The starting design was an antibody Fv directed at a winged helix-turn-helix domain-containing protein from Helicobacter pylori. Its structures and all the binding changes described here were computed from modelled interfaces, and none was measured.

Target sequence: MTKVDAIKKVMEDNKGIVSWTILYNQIEKYYPSIRAPKEWEAGLRGVLYREIRNHKNFKKVGLSLYALLDYQKKS

Starting design: VH: EVKLVESGGGLVKLGGSLKLSCAASGFTVSSYAMSWVRQTPEKRLELVAAIDWYGGGTYYPDTVKGLFTISRDNAKNTLYLQMSRLKSEDTALYYCTRLRVEGNEDDIEDYWGQGTSVTVSS VL: DIVLTQSTSSLSASLGDRVTITCRASQDIYGWLSWYQQRPDGTVKLLIYYADNLASGVPSRFSGSGSGTDYSLTITNLEQEDIATYFCQQEDDDGRFTFGGGTKLEIK

In silico complex, binder last:
């Protein structure tokens, strides 16, 4: 399972949207070795930002809020 | 069209308090990330407060943490900045912003108001 | 906190010129950098987001590039309307954001 796949799983568990706090706290469920690197949070941010910059998989929907591309805010 | 109109600036004494307002139209303030950014007399831009739409998150730099409070009134569609214990360093032009987010097509650009001026005098 | 440094505070150029404005971050910001234009009347407009994406309505003569700690804004075919101050901006994972000190562009 890739880090991208793990981020997707955490988002799916959280109705398609996460904050950084939710993501950091829950990602280990799907990526057990995620905390092995010293700078693991920065590495995870880098993965998410790269996907968003390439218009893949995720989007930024708030200051610390990130979502699946198909996420729709309820009116 | 999206419009942001700041008000409530003025001359205030050292140690005083002031509450700035930002009336929004063309969107619902509770649905977007918003911020207050000030421009100092030296022309530096500084975030002073930000608020997210989901989860109630608020964000402050250390220079104003515990002194400024961002809030919004959804019924009035208005963003606020409550400022306390004002210092000369707080003299600036204060902008209200709606921050870029992805989600809907019209979320791809920022919106900035015209600013409201705050002068802190001794 | 992440510090953004725009080493050039002021620059002059001629109409039709190509200029490049730089921004250096104190640590890796993963391309999470925006560029803003502040016109002399004080109006502020987003130009570039995610280092190299043009915002809505921004002319293609504006472009962004960079990665890691080093980023740039390039303006080609300078026009009179490009007289402005240009700021870089980044956002951290705490929802706070910071600006560079600005680069004032004047047309000779």
């Amino acid at each position: 399972m890739t880090k991208v796949d793990a981020i997707k799983k955490v988002m799916e568990d959280n109705k398609g949207i996460v904050s950084w706090t939710i993501l950091y706290n829950q990602i280990e469920k799907y990526y057990p070795s995620i905390r092995a690197p010293k700078e693991w949070e920065a590495g995870l941010r880098g993965v998410l930002y790269r996907e968003i910059r390439n218009h893949k998989n995720f989007k930024k929907v708030g200051l610390s809020l990130y979502a699946l591309l198909d996420y729709q805010k309820k009116s | 069209e999206v419009k942001l109109v700041e008000s409530g600036g003025g001359l205030v004494k050292l140690g005083g308090s002031l509450k700035l307002s930002c009336a929004a139209s063309g969107f619902t303030v509770s649905s977007y990330a918003m911020s207050w950014v000030r421009q100092t007399p030296e022309k530096r831009l500084e975030l002073v407060a930000a608020i997210d739409w989901y989860g109630g998150g608020t964000y402050y730099p250390d220079t104003v943490k515990g002194l400024f409070t961002i809030s919004r009134d959804n019924a009035k569609n208005t963003l606020y900045l409550q400022m306390s214990r004002l210092k000369s360093e707080d003299t600036a032009l204060y902008y209200c912003t709606r921050l870029r987010v992805e989600g809907n097509e019209d979320d791809i650009e920022d919106y900035w108001g015209q600013g409201t001026s705050v002068t802190v005098s001794s | 906190d992440i510090v953004l440094t725009q080493s050039t505070s002021s620059l002059s150029a001629s109409l039709g010129d190509r200029v490049t404005i730089t921004c250096r971050a104190s640590q890796d910001i993963y391309g999470w950098l925006s560029w803003y234009q502040q016109r002399p009347d004080g109006t502020v407009k987003l130009l570039i987001y995610y280092a190299d994406n043009l915002a809505s309505g921004v002319p293609s003569r504006f472009s962004g590039s960079g990665s890691g700690t080093d980023y740039s804004l390039t303006i080609t075919n300078l026009e009179q309307e490009d007289i402005a101050t240009y700021f870089c901006q980044q956002e951290d994972d705490d929802g706070r954001f910071t600006f560079g000190g600005g680069t004032k562009l004047e047309i000779k």

Residues are numbered sequentially along each chain, and antibody residues are marked heavy or light. The heavy chain gripped the target loop from V61 to S64. Heavy A33, D52, Y59 and L99 gathered around target L63, joined by light E91 and F97, while heavy W53 and Y54 covered target I17 and L65. The light chain lay across the target's helices, with light Y30, W32 and Y50 along the stretch from A42 to R53. Light E91 formed a salt bridge with target K60, and light D93 formed one with target R45.

The first variant combined light Y30F and light D94S. The tyrosine, in CDR-L1, had rested against target A42, G46 and Y49, whereas the aspartate, in CDR-L3, had no lasting contact. The predicted effect on binding was positive, and the variant became the working design. Light F30 kept the same neighbours and added a backbone hydrogen bond to target R53, while light S94 remained out of contact. A ring without a hydroxyl may suit this largely nonpolar patch, but the two changes could not be credited separately.

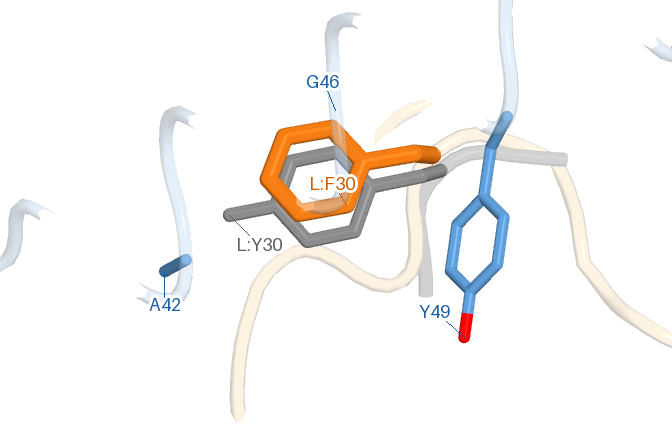
Light Y30F beside target A42, G46 and Y49, with the old side chain in gray, the new one in orange and the target residues in blue. Here and below, any dashes link polar atoms that lie close in one sampled model; the discussion ignores those that don't recur across predictions.

Light F30H placed a smaller, more polar ring where phenylalanine had covered target A42, G46 and Y49. With this change, predicted binding weakened. The histidine only grazed target A42, R45 and Y49, and light W32 and Y50 both lost their packing against target R53. The patch seemed to need a broader, more hydrophobic ring.

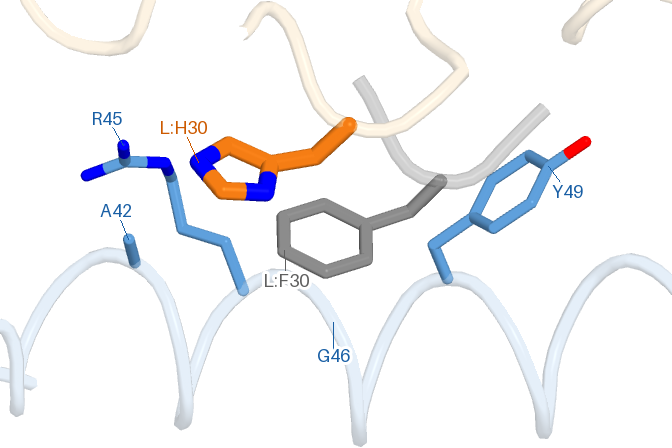
Light F30H with target A42, R45, G46 and Y49.

Light F30N replaced the same phenylalanine with a short amide. This variant's computed affinity probably sank below that of the working design. The asparagine retained target Y49 and the backbone hydrogen bond to R53 but no longer reached A42 or G46. Since the hydrogen bond survived, the lost nonpolar coverage was the likelier cause, and light F30 stayed.

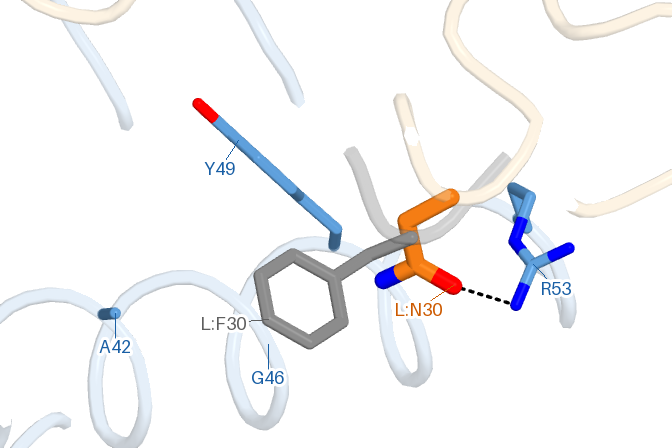
Light F30N with target A42, G46, Y49 and R53.

In CDR-L2, light Y50D exchanged a tyrosine that lay against target I52 and R53 for an aspartate. Its effect on modelled binding was negative. The short acid scarcely reached either residue and formed no salt bridge with the arginine. An aromatic ring can cover both an isoleucine and the long stem of an arginine, and opposite charge alone was apparently no substitute.

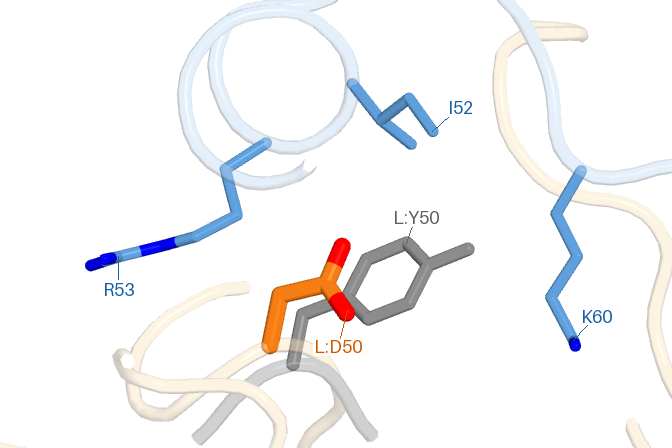
Light Y50D with target I52, R53 and K60.

Light N53K altered another CDR-L2 position. The asparagine had hydrogen-bonded to target H55 at the start but had no steady partner in the working design. With lysine there, predicted binding improved, and the change was carried forward. Light K53 merely brushed target R53 and H55, so the contacts did not explain the gain.

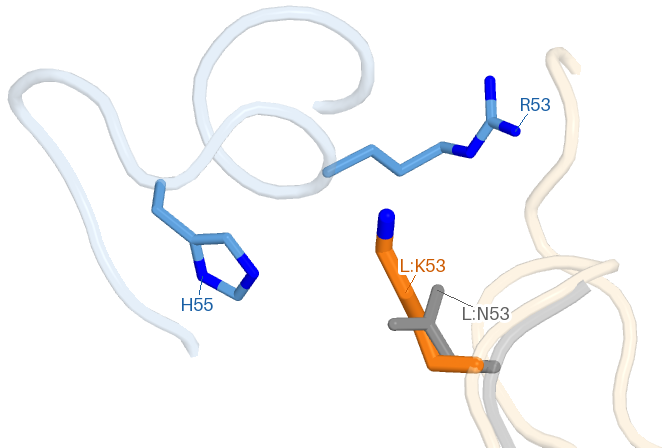
Light N53K with target R53 and H55.

Light G31W introduced a large ring at a CDR-L1 glycine that had only skimmed target R53. The variant's predicted affinity probably stayed level with that of the working design, and the glycine was retained. The new tryptophan settled against target R53, but neighbouring light W32 lost its own contact with that arginine. One ring appeared simply to have taken over from another.

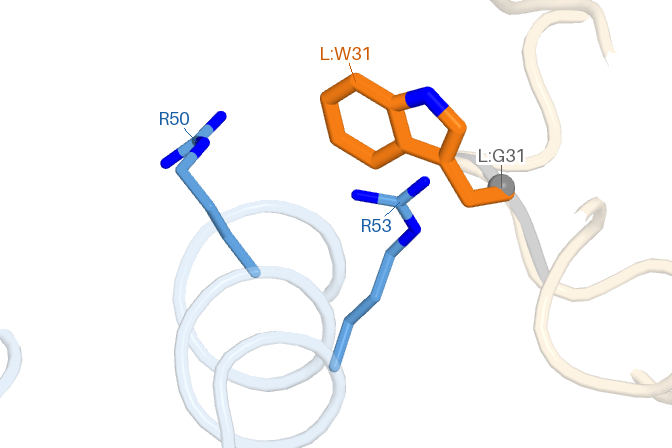
Light G31W with target R50 and R53.

Light D92N removed the charge from a CDR-L3 aspartate that had only a faint contact with target W20. The computed effect on binding was strongly negative. The asparagine made no steady contact, light F30 lost target A42, and light E91 lost target L63. So small a direct contact hardly accounted for the result. The aspartate may have supported the loop's shape or complemented the positive charge of this target face.

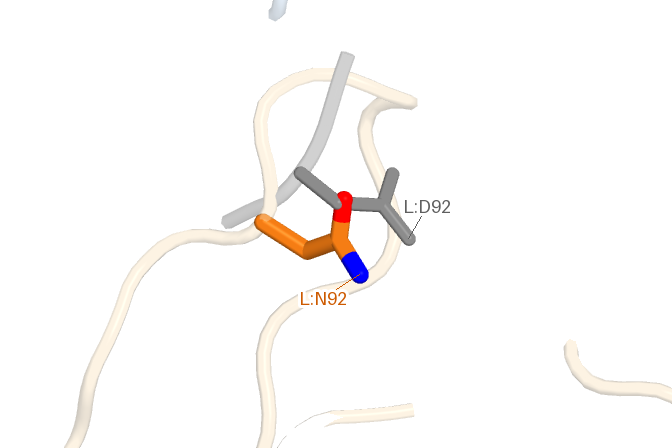
Light D92N, with no target residue close enough to be drawn.

Light F30R and light S94G were tried together, replacing the ring over target A42, G46 and Y49 and a serine with no regular partner. With this pair, modelled binding weakened greatly. The arginine made only glancing contact with target G46 and R53, the glycine made none that lasted, and light D93 came away from target W20. The result agreed with a preference for a large aromatic ring at light position 30, although a more flexible CDR-L3 could also have contributed.

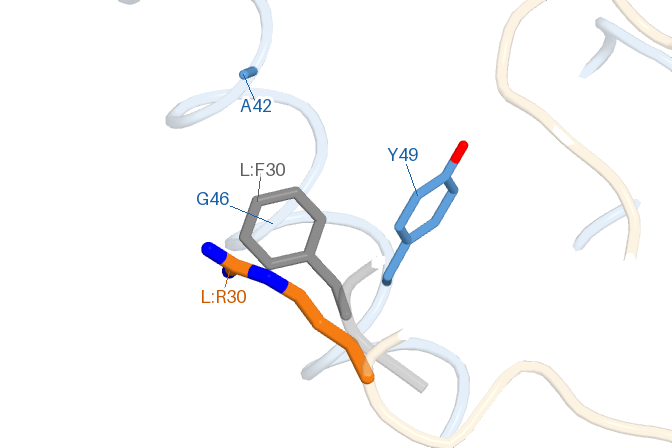
Light F30R with target A42, G46 and Y49.

Another variant trimmed two side chains through heavy A33G and light I29V. In the working design, the alanine lightly touched target L63 and the isoleucine lightly touched target Y49. The variant's predicted affinity fell far below that of the working design. Light V29 kept its marginal contact, but heavy G33 had none, and heavy D52 lost its hydrogen bonds to the backbone of target L63 and S64. The alanine may have helped seat that loop, though its role was not isolated.

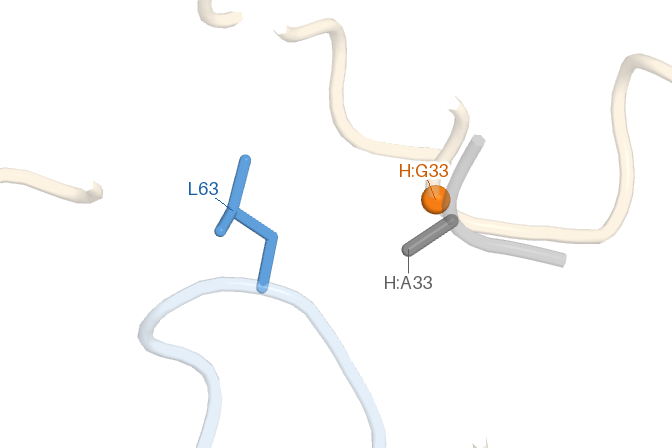
Heavy A33G with target L63.

Light G95W put a tryptophan in place of a CDR-L3 glycine at the fringe of target L63 and S64. Its predicted effect on binding was strongly negative. The ring did pack against target L63, and light D92 gained polar contacts with target R45 and Y49. However, light E91 lost L63, and light D93 lost both target W20 and its hydrogen bond to Y24. The loop probably depended on the small size or backbone freedom of glycine.

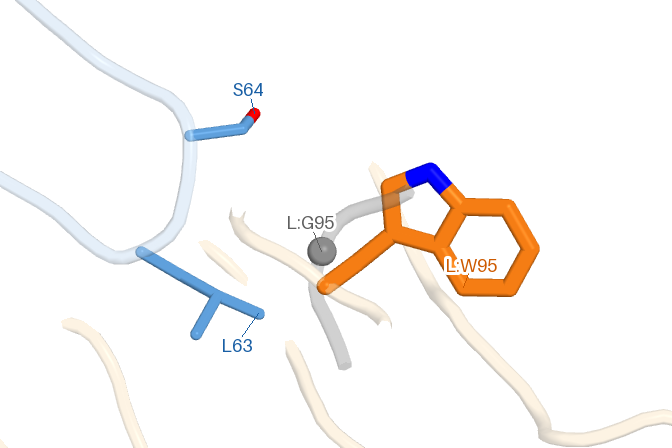
Light G95W with target L63 and S64.

Light D52G and light G95D changed an aspartate that formed a salt bridge with target R53 and the same glycine beside L63 and S64. With both changes, computed binding weakened sharply. Light G52 had no steady contact, and although light D95 met target L63, light E91 lost both that leucine and its salt bridge to K60. The missing ion pairs and an acid pressed against a leucine were all plausible costs.

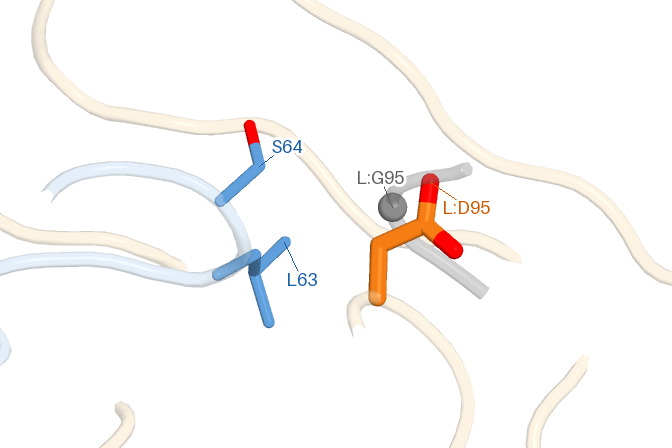
Light G95D with target L63 and S64.

In CDR-H3, heavy L99V shortened a side chain that sat against target L63. This variant's predicted affinity probably rose above that of the working design, which it then replaced. The valine still met L63. In addition, heavy A33 closed onto L63, heavy V101 onto target G62 and light W32 onto target K60, although light E91 gave up its contact with L63. A more compact hydrophobic residue may have let the target loop settle more snugly.

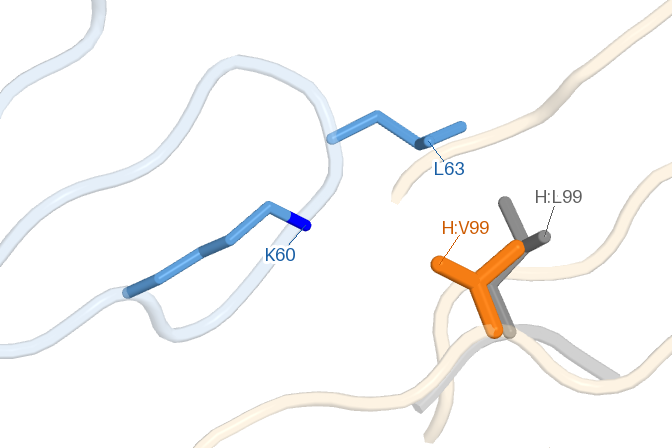
Heavy L99V with target K60 and L63.

Light D93E was paired with light G95A. The aspartate had lain against target W20, Y24 and R45 and hydrogen-bonded to Y24, close to the like charge of target E41, while the glycine just reached L63. The modelled effect on binding was negative. The glutamate formed a salt bridge with target R45 but lost Y24, the alanine remained marginal, and light D52 lost its salt bridge to target R53. The longer acid may have fitted less well, or the added methyl group may have strained the loop.

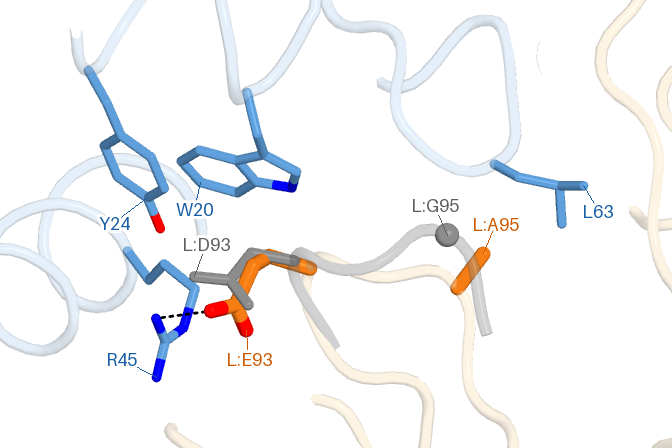
Light D93E and light G95A with target W20, Y24, R45 and L63.

Light G95A was also combined with light D92S, at an aspartate then loosely bordering target W20, R45 and Y49. With these changes, predicted binding weakened greatly. Light S92 made backbone hydrogen bonds to target R45 and Y49, and light A95 rested on L63, yet light D93 lost its hold on W20 and Y24. As with light G95W, new contacts seemed to come at the expense of an established anchor, though neither change could be blamed alone.

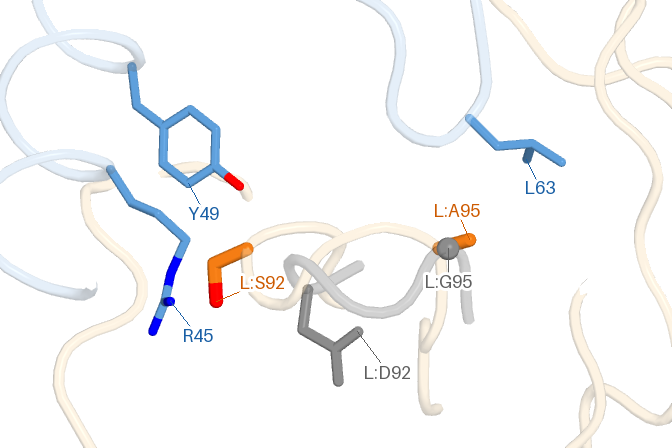
Light D92S and light G95A with target R45, Y49 and L63.

Heavy E102D and light W32V shortened a residue in each chain. The glutamate had lain against target K59 and hydrogen-bonded to the backbone of K60, and the tryptophan had spanned target Y49, I52, R53 and K60. The variant's computed affinity probably stayed level with that of the working design, and it was not adopted. Heavy D102 preserved the hydrogen bonds and added packing against K60, while light V32 kept only Y49 and light E91 regained L63. Gains may have offset losses, so neither change was shown to be neutral alone.

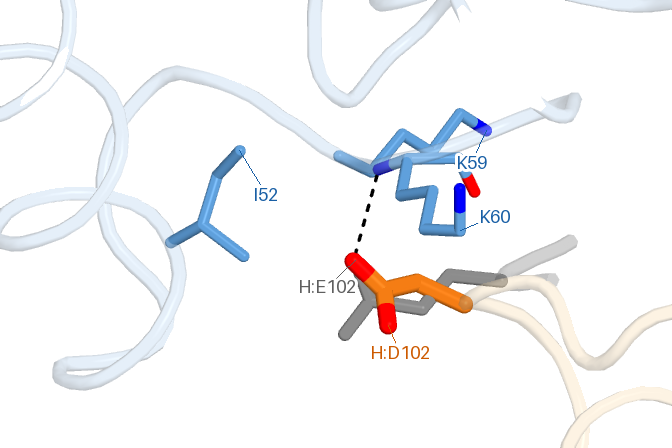
Heavy E102D with target I52, K59 and K60.

The best design overall carried heavy L99V with light Y30F, N53K and D94S. It was predicted to bind far better than the starting design, and its interface was modelled with confidence.

Final design: VH: EVKLVESGGGLVKLGGSLKLSCAASGFTVSSYAMSWVRQTPEKRLELVAAIDWYGGGTYYPDTVKGLFTISRDNAKNTLYLQMSRLKSEDTALYYCTRVRVEGNEDDIEDYWGQGTSVTVSS VL: DIVLTQSTSSLSASLGDRVTITCRASQDIFGWLSWYQQRPDGTVKLLIYYADKLASGVPSRFSGSGSGTDYSLTITNLEQEDIATYFCQQEDDSGRFTFGGGTKLEIK

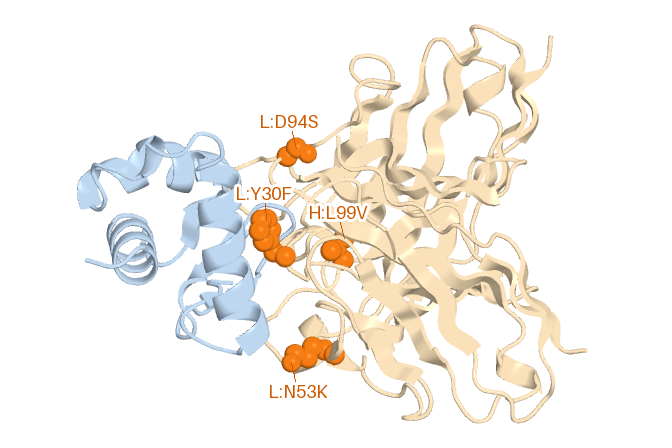
The whole final complex, with the target in pale blue, the antibody in pale orange and the side chains that differ from the start as orange spheres.

For this target, the predictions favored a close hydrophobic fit around L63, with compact heavy A33 and V99 alongside heavy Y59 and light F97. Heavy D52 and E102 supplied hydrogen bonds to the nearby target backbone, and heavy W53 and Y54 covered I17 and L65, although of these four only heavy position 102 was varied. On the helices, the predictions favored aromatic rings, with phenylalanine at light 30 over A42, G46 and Y49 and tyrosine at light 50 over I52 and R53. They also favored lysine at light 53 and keeping the acids, with light D52 paired to target R53, light E91 to K60, light D93 beside W20, Y24 and R45, and light D92 in support. The changes to avoid were small polar or charged replacements for those rings, loss of the charge at light 92, and added bulk at light G95, where every variant tried was predicted to bind less well.